# Changing a minibinder against Ogataea MOG1

A tryptophan sits in a loop at the binding site on MOG1, a nuclear import protein from Ogataea. The rest of the site combines nonpolar strand residues, short stretches of helix and loops bearing both kinds of charge. The binder is a 63-residue minibinder with three helices.

Target sequence: MNFEETQLYGGAITTQIPAGLIDASTLRQIPDTQEVFVAGPDTQLGPEDAIIFDLLESVGVADDAAAEYHFQELAKLNGAENAKILEAAKIQCPNFAQDPAYVLVGSQEAKKWGRDQTELVVLLGLIRLQKVQTDLLITYNLPGSDFGPRIPAAKQVIQHALESLRVQDWSLFG

Starting binder: MRRRLNDSAAEEIERERSRFPIDEAEYDGLSDEELFELLEERTGVPASVFEFLEPQVRFLPPR

The predicted pose of the binder on its target:
């Protein structure tokens, strides 16, 4: 997997994600609190895979419950059936020694327009930036099938993005 | 709930995101499905990608 340095939010935040992704903000208007990347023709990701960065006010739950909270909220937004958490772990982000961080893998049945519901694996990376009361959430949408080899690869992407994350300019958080 | 960003930073981000492959007039009267198919035609990105993203990202027509 070839990772590249990527500027987020005008360069105020940087991370590393796989090369060859398409920045969806060049395709349609994206809220200023989100960054969205979709698979391109020259990527090692699946053709329907997408990565979403979100800057959210920290939710008022315990740190160890926050990733599950976000997963369940995402399932509600997706109108999902049979949402399940498959695994979850706490991780360390080297650039944020005091900020709790987590990876969660879950599944849900998501409805697509013009199609029957299909299985969607969703991976979440979460870091709780205590300095600015912000949950930075990374969502990896992993649709389709053949999840056995694909989940470990997506976990590597999420974990690498969190481990390489840096806030270059804290004034982003007004 | 979305984190409110610094006003100057938010304005710069929005300025950088001001041109898109589809005009507002082309969006008029399209269903979400028709819009995502049009986006696929213009960008090569499968319509299903946008279908999975929509509830998470709230794509809006450009103005």
């Amino acid at each position: 997997m070839n990772f590249e340095e990527t500027q987020l939010y005008g360069g105020a935040i940087t991370t590393q994600i796989p090369a060859g992704l398409i920045d969806a903000s060049t395709l349609r208007q994206i809220p200023d609190t989100q960054e969205v990347f979709v698979a391109g023709p020259d990527t090692q990701l699946g053709p329907e895979d997408a990565i979403i960065f979100d800057l959210l006010e920290s939710v008022g739950v315990a740190d160890d419950a926050a990733a599950e909270y976000h997963f369940q909220e995402l399932a509600k937004l997706n109108g999902a059936e049979n949402a399940k958490i498959l695994e979850a772990a706490k991780i360390q982000c080297p650039n944020f020694a005091q900020d709790p961080a987590y990876v969660l893998v879950g599944s849900q049945e998501a409805k697509k327009w013009g199609r029957d519901q299909t299985e969607l694996v969703v991976l979440l990376g979460l870091i709780r930036l205590q300095k600015v009361q912000t949950d930075l959430l990374i969502t990896y949408n992993l649709p389709g099938s053949d999840f056995g080899p694909r989940i470990p690869a997506a976990k590597q992407v999420i974990q690498h993005a969190l481990e390489s994350l840096r806030v270059q300019d804290w004034s982003l958080f007004g | 709930m979305r984190r409110r960003l610094n006003d100057s930073a938010a304005e710069e981000i929005e300025r950088e995101r001001s041109r898109f492959p589809i005009d507002e007039a082309e969006y008029d009267g399209l269903s979400d499905e028709e819009l995502f198919e049009l986006l696929e035609e213009r960008t090569g990105v499968p319509a299903s990608v946008f279908e999975f993203l929509e509830p998470q990202v709230r794509f809006l027509p450009p103005r």

All structures and shifts in binding here come from computation, and none has been checked by experiment. Each candidate is made from the best design so far and compared with it. Changes always refer to binder residues.

## 1. V45M

Binder Val45, in the loop between helices 2 and 3, rests against target Val38. With methionine there, the candidate is predicted to bind more weakly and is dropped. Met45 reaches target Ile22 as well as Val38, but binder Leu39 loses target Arg28, and binder Val57 and Phe59 lose target Ile30. The longer side chain may nudge the binder out of place.

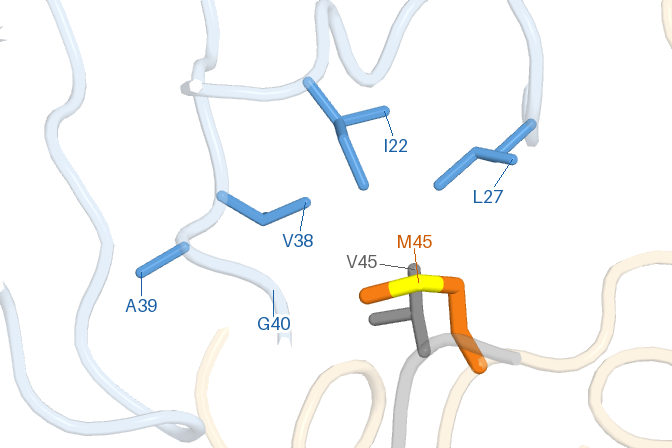
V45M near target Ile22, Leu27 and Val38, with the old side chain gray, the new one orange and target residues blue. Throughout, dashed lines are the polar contacts of just the one model drawn; a bond that most other predictions lack is treated as absent in the text.

## 2. R19E and L39F

Binder Arg19, in helix 1, only grazes target Thr26, while Leu39, in helix 2, leans on target Arg28. The pair is predicted to be strongly deleterious and is discarded. Glu19 brushes target Leu27 and Arg28, Phe39 shifts to Leu27, and binder Phe20 and Pro21 lose that leucine. A charge reversal and a bulky ring arrive together, so either could be responsible.

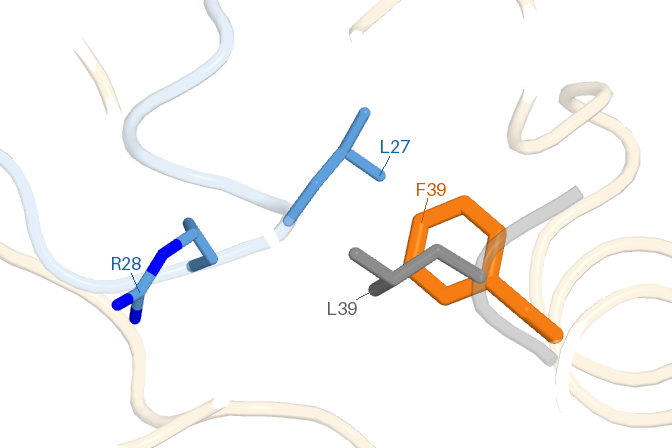
L39F beside target Leu27 and Arg28.

## 3. M1Q and R17L

Binder Met1 lies against target Glu57, with a hydrogen bond between their backbones. Arg17, in helix 1, touches target Ser25 and Ile30, hydrogen-bonds to the backbone of Ile30, Pro31 and Gln34, and forms a salt bridge with Glu35. Together the changes are expected to hurt, and neither is kept. Gln1 retains only the backbone bond, and Leu17 has no lasting target contact. Losing the arginine's network is a plausible cause, though this pair cannot establish it.

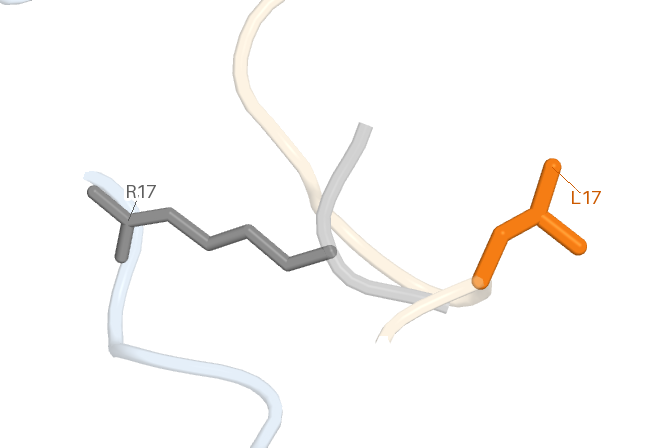
R17L with the old binder laid onto the new pose, and no target residue near enough to be drawn.

## 4. R17L

Here binder Arg17, with its bonds to the target backbone and Glu35, is replaced alone. The candidate is predicted to bind far more weakly and is set aside. Leu17 touches only target Ile30, and binder Phe59 loses its backbone bond to target Arg28. Leucine offers neither charge nor side-chain hydrogen-bond donors, which this patch of carbonyls and a carboxylate appears to need.

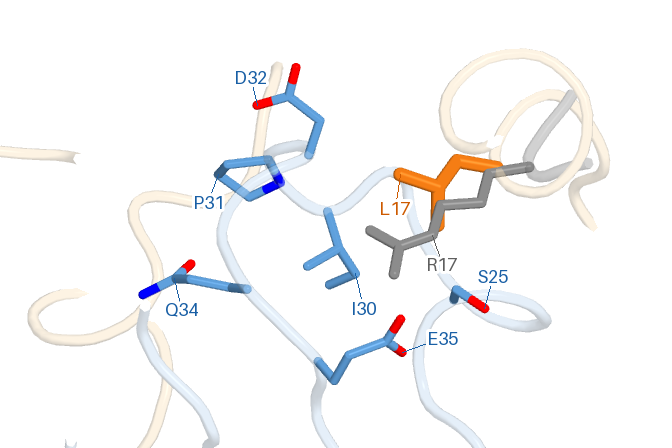
R17L among target Ser25, Ile30, Pro31, Gln34 and Glu35.

## 5. R3F and E14D

Binder Arg3, in the N-terminal loop, lies across target Leu55, Leu56, Glu57, Thr134 and Phe173. It shares a backbone hydrogen bond with Leu55 and also bonds to Thr134 and the Val132 backbone. Binder Glu14, in helix 1, sits near the like charge of target Asp32. This combination is predicted to be deleterious and goes no further. Phe3 covers the same surface without the hydrogen bonds, binder Met1 loses its backbone bond to target Glu57, and Asp14 still faces a like charge. Disrupted backbone pairing may be the cost, but neither change is isolated.

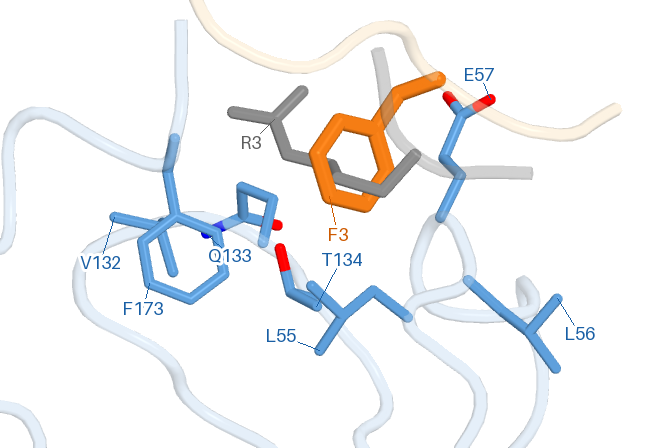
R3F against target Leu55, Leu56, Glu57, Thr134 and Phe173.

## 6. P21M and E33D

Binder Pro21, in the loop after helix 1, contacts target Leu27, and Glu33, in helix 2, contacts target Trp113. Predicted binding is about the same, so the starting design stays. Met21 keeps Leu27 and adds contact and a backbone hydrogen bond with target Thr26. Asp33 scarcely reaches the tryptophan, and binder Arg17 loses its bond to target Ile30. Gains and losses may cancel.

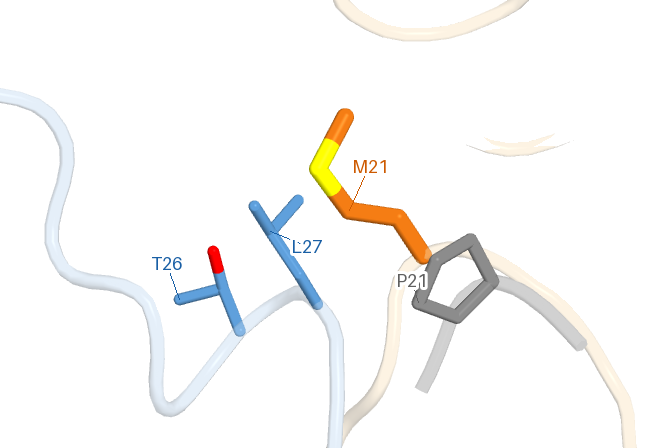
P21M next to target Thr26 and Leu27.

## 7. A10S and L39D

Binder Ala10, in helix 1, is just within reach of target Asp32, and Leu39 rests on target Arg28. The candidate is predicted to bind more weakly and is not kept. Yet Ser10 hydrogen-bonds to Asp32, and Asp39 touches target Leu27 and forms a salt bridge with Arg28. These polar pairs may not repay the cost of shedding water, although the contacts do not settle which change is at fault.

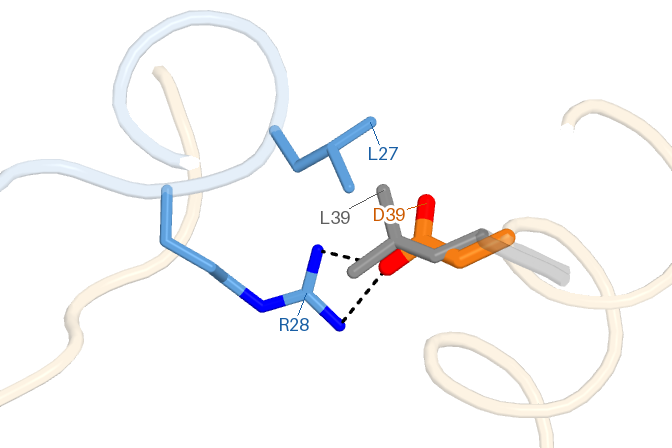
L39D by target Leu27 and Arg28, with the old binder laid onto the new pose.

## 8. P55A

Binder Pro55, in helix 3, sits against target Asn78. Alanine is predicted to be neutral and is not adopted. Ala55 touches the neighboring target Leu77 instead, suggesting that the proline ring is not essential here.

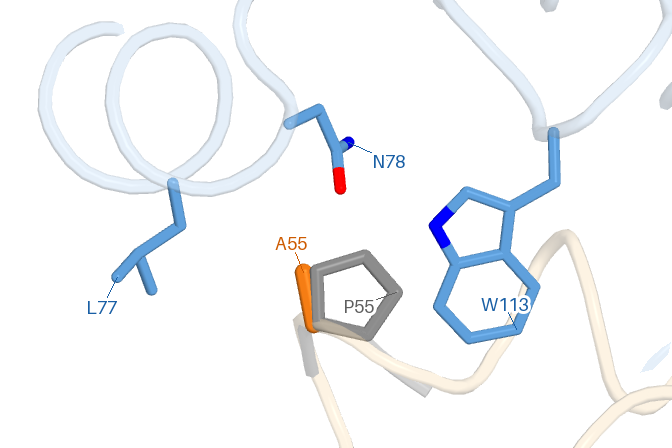
P55A near target Leu77, Asn78 and Trp113.

## 9. V57A

Binder Val57, just past helix 3, nestles among target Ile30, Val36 and Ile52. Trimming it to alanine is expected to hurt, so valine stays. Ala57 makes only glancing contact with target Pro31, Gln34 and Val36. A methyl group is probably too small to bury much of this nonpolar surface.

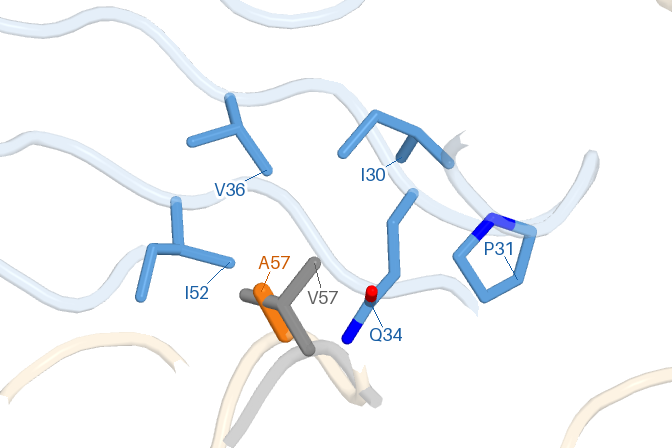
V57A amid target Ile30, Pro31, Val36 and Ile52.

## 10. T43S

Binder Thr43, in helix 2, touches target Leu27. The serine version is predicted to bind more tightly and becomes the best design so far. Ser43 still touches Leu27, but the surroundings rearrange. Binder Phe20 leaves target Leu27, Arg28 and Gln29, binder Ile22 takes over at Leu27 and Arg28, and binder Leu60 meets target Pro31. Removing a methyl group may let the binder settle differently around this protruding stretch.

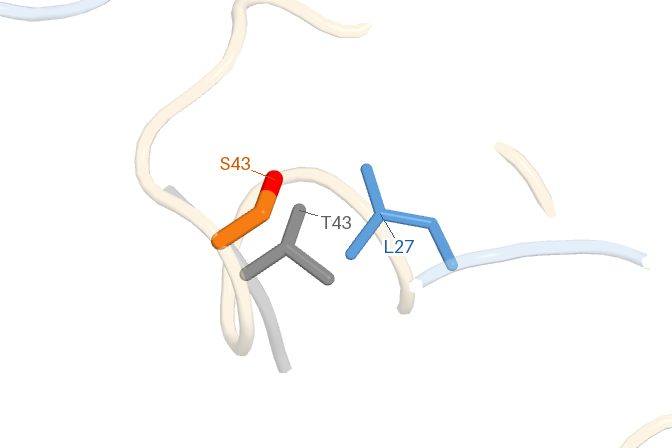
T43S beside target Leu27.

## 11. Q56H

Binder Gln56, in helix 3, contacts target Ile52 and Leu74, hydrogen-bonds to Asn141, and bonds through its backbone to Gln34. Histidine is predicted to be deleterious and is dropped. His56 adds target Thr139 and keeps the other contacts except the Asn141 bond, while binder Val57 loses target Ile30 and Ile52. The rigid ring seems to fit less well than a flexible amide.

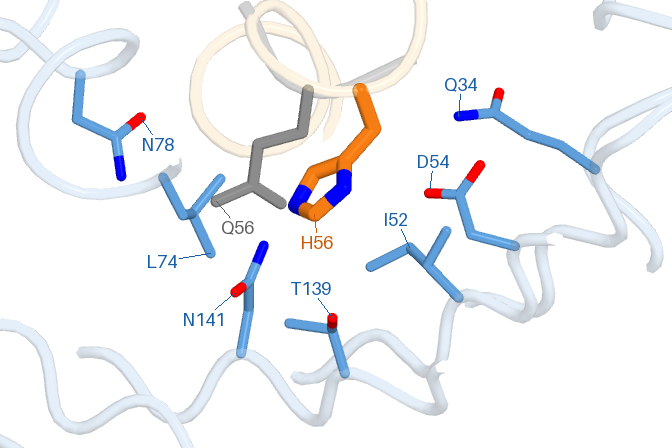
Q56H among target Gln34, Ile52, Leu74, Thr139 and Asn141.

## 12. V57L

Binder Val57, still against target Ile30, Val36 and Ile52, now becomes leucine. This is predicted to be beneficial, and it is carried forward with T43S. Leu57 lies against target Arg28 and Pro31 instead of the valine's partners. Binder Arg58 gains target Gln34 and Asp54, and binder Arg2 forms a salt bridge with target Asp32, though some nearby contacts lapse. Given the alanine result, the position seems to reward nonpolar bulk, with part of the gain perhaps coming from the repositioned loop.

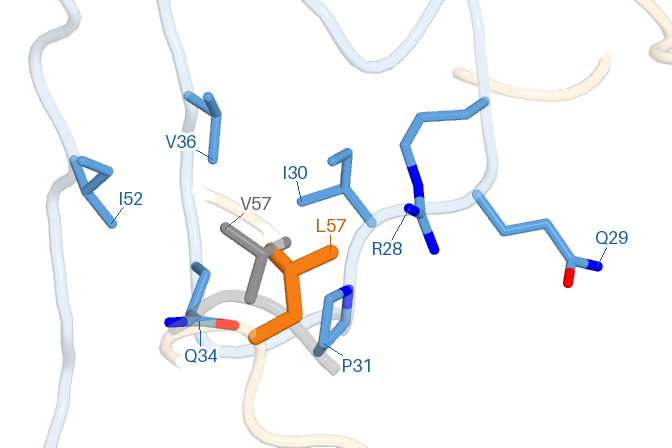
V57L near target Arg28, Ile30, Pro31, Val36 and Ile52.

## 13. L5S

Binder Leu5, in the N-terminal loop, fits against target Asp32, Thr33 and Leu172. With serine the design is predicted to bind more weakly, so leucine remains. Ser5 holds no consistent contact, binder Met1 loses its backbone bond to target Glu57, and binder Arg2 loses target Asp32 and Thr33. The leucine probably pins down this whole end of the chain.

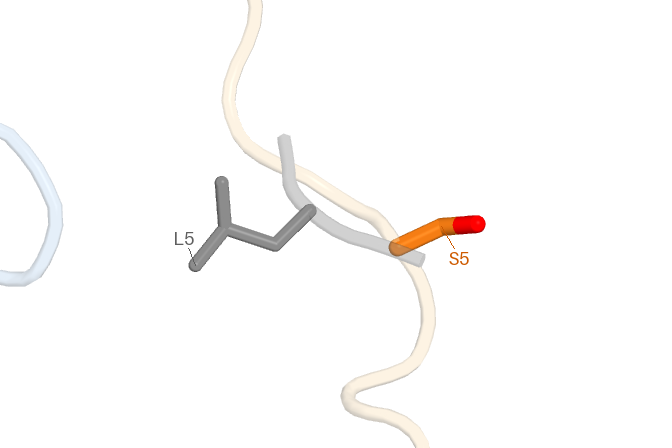
L5S with the old binder laid onto the new pose, and no target residue within drawing range.

## 14. E51L

Binder Glu51, in helix 3, lies along target Lys112 and Trp113. Leucine makes little predicted difference and is not taken up. Leu51 keeps only Lys112, and binder Phe52 trades target Lys112 and Leu120 for Thr118. The glutamate's charge appears to contribute little here.

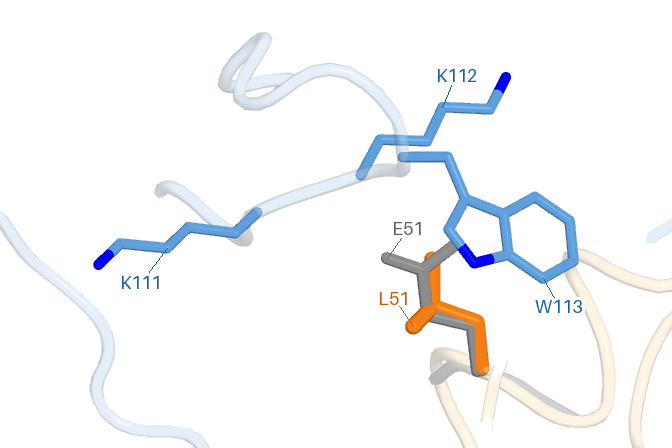
E51L by target Lys111, Lys112 and Trp113.

## 15. R3I and F59E

Binder Arg3 makes its hydrogen bonds while covering target Leu55, Leu56, Glu57, Thr134 and Phe173. Binder Phe59, in the C-terminal loop, now rests on target Gln29, Ile30 and Pro31. The pair is expected to help, and both changes join the best design so far. Ile3 gives up the arginine's side-chain bonds but covers the same surface and, unlike Phe3, keeps the backbone bond to Leu55. Glu59 has no persistent target contact. A β-branched residue may suit this strand-like pairing, but the credit cannot be divided between the changes.

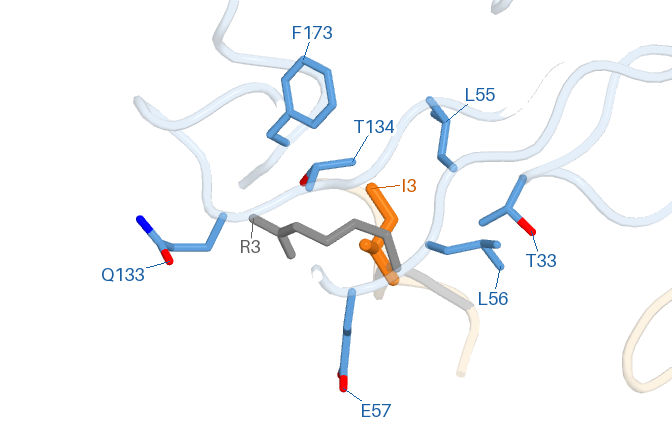
R3I against target Leu55, Leu56, Glu57, Thr134 and Phe173.

## 16. I22V

Binder Ile22, in the loop after helix 1, contacts target Leu27 and Arg28. Valine is predicted to be neutral, and isoleucine stays. Val22 keeps both partners and adds target Thr26, so the extra carbon seems dispensable.

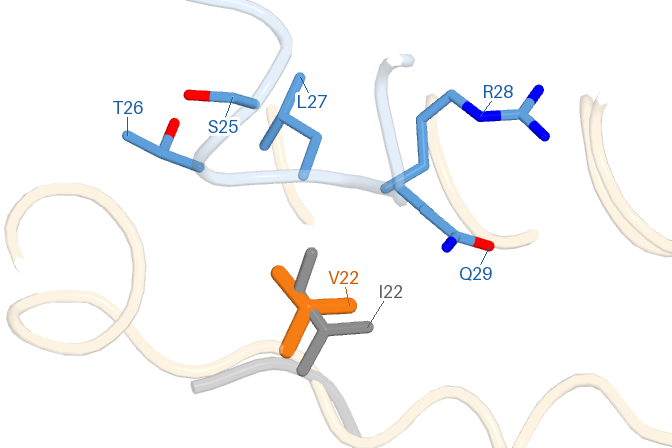
I22V alongside target Thr26, Leu27 and Arg28.

## 17. E33D

Binder Glu33, which touches target Trp113, is now shortened on its own. Predicted binding is essentially unchanged, and the change is left out. Asp33 has no regular contact with the target. As in candidate 6, this touch on the tryptophan appears to matter little.

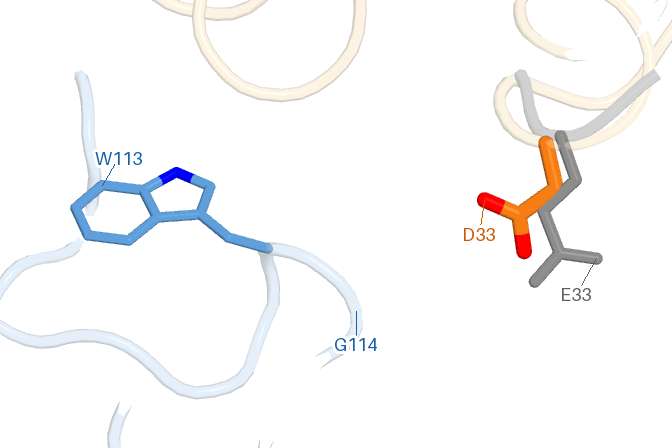
E33D near target Trp113 and Gly114.

## The resulting design

The best design overall is candidate 15, carrying R3I, T43S, V57L and F59E. It is predicted to bind far more tightly than the start, and its interface is modelled with confidence.

Final binder: MRIRLNDSAAEEIERERSRFPIDEAEYDGLSDEELFELLEERSGVPASVFEFLEPQLRELPPR

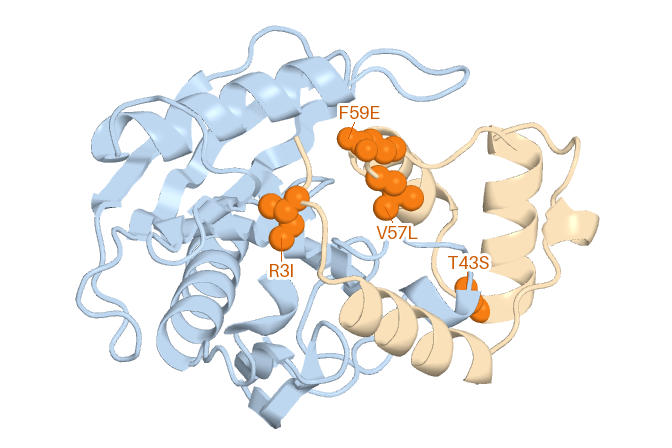
The whole final complex, with the target pale blue, the binder pale orange and side chains that differ from the start as orange spheres.

## What MOG1 wants from a binder

The predictions most clearly favor arginine at binder position 17, bonded to the target's backbone and Glu35. They also favor an N-terminus whose backbone pairs with target Leu55 and Glu57, with Leu5 anchored against target Leu172. Isoleucine fits at position 3, though its predicted benefit is seen only together with F59E.

Around target Leu27 to Pro31, the models prefer a small serine at binder position 43 and a sizeable aliphatic residue at 57, with leucine ahead of valine. Binder Gln56 is favored for its reach to target Asn141, and a compact Val45 for its fit against target Val38. Binder positions 22, 33, 51 and 55 tolerate the substitutions tried, including those beside target Trp113.

The predictions argue against leucine at binder position 17, serine at 5, methionine at 45, histidine at 56 and alanine at 57. Leu39 is safest left alone, although its replacements appear only in pairs. An added hydrogen bond or salt bridge does not by itself mean tighter predicted binding.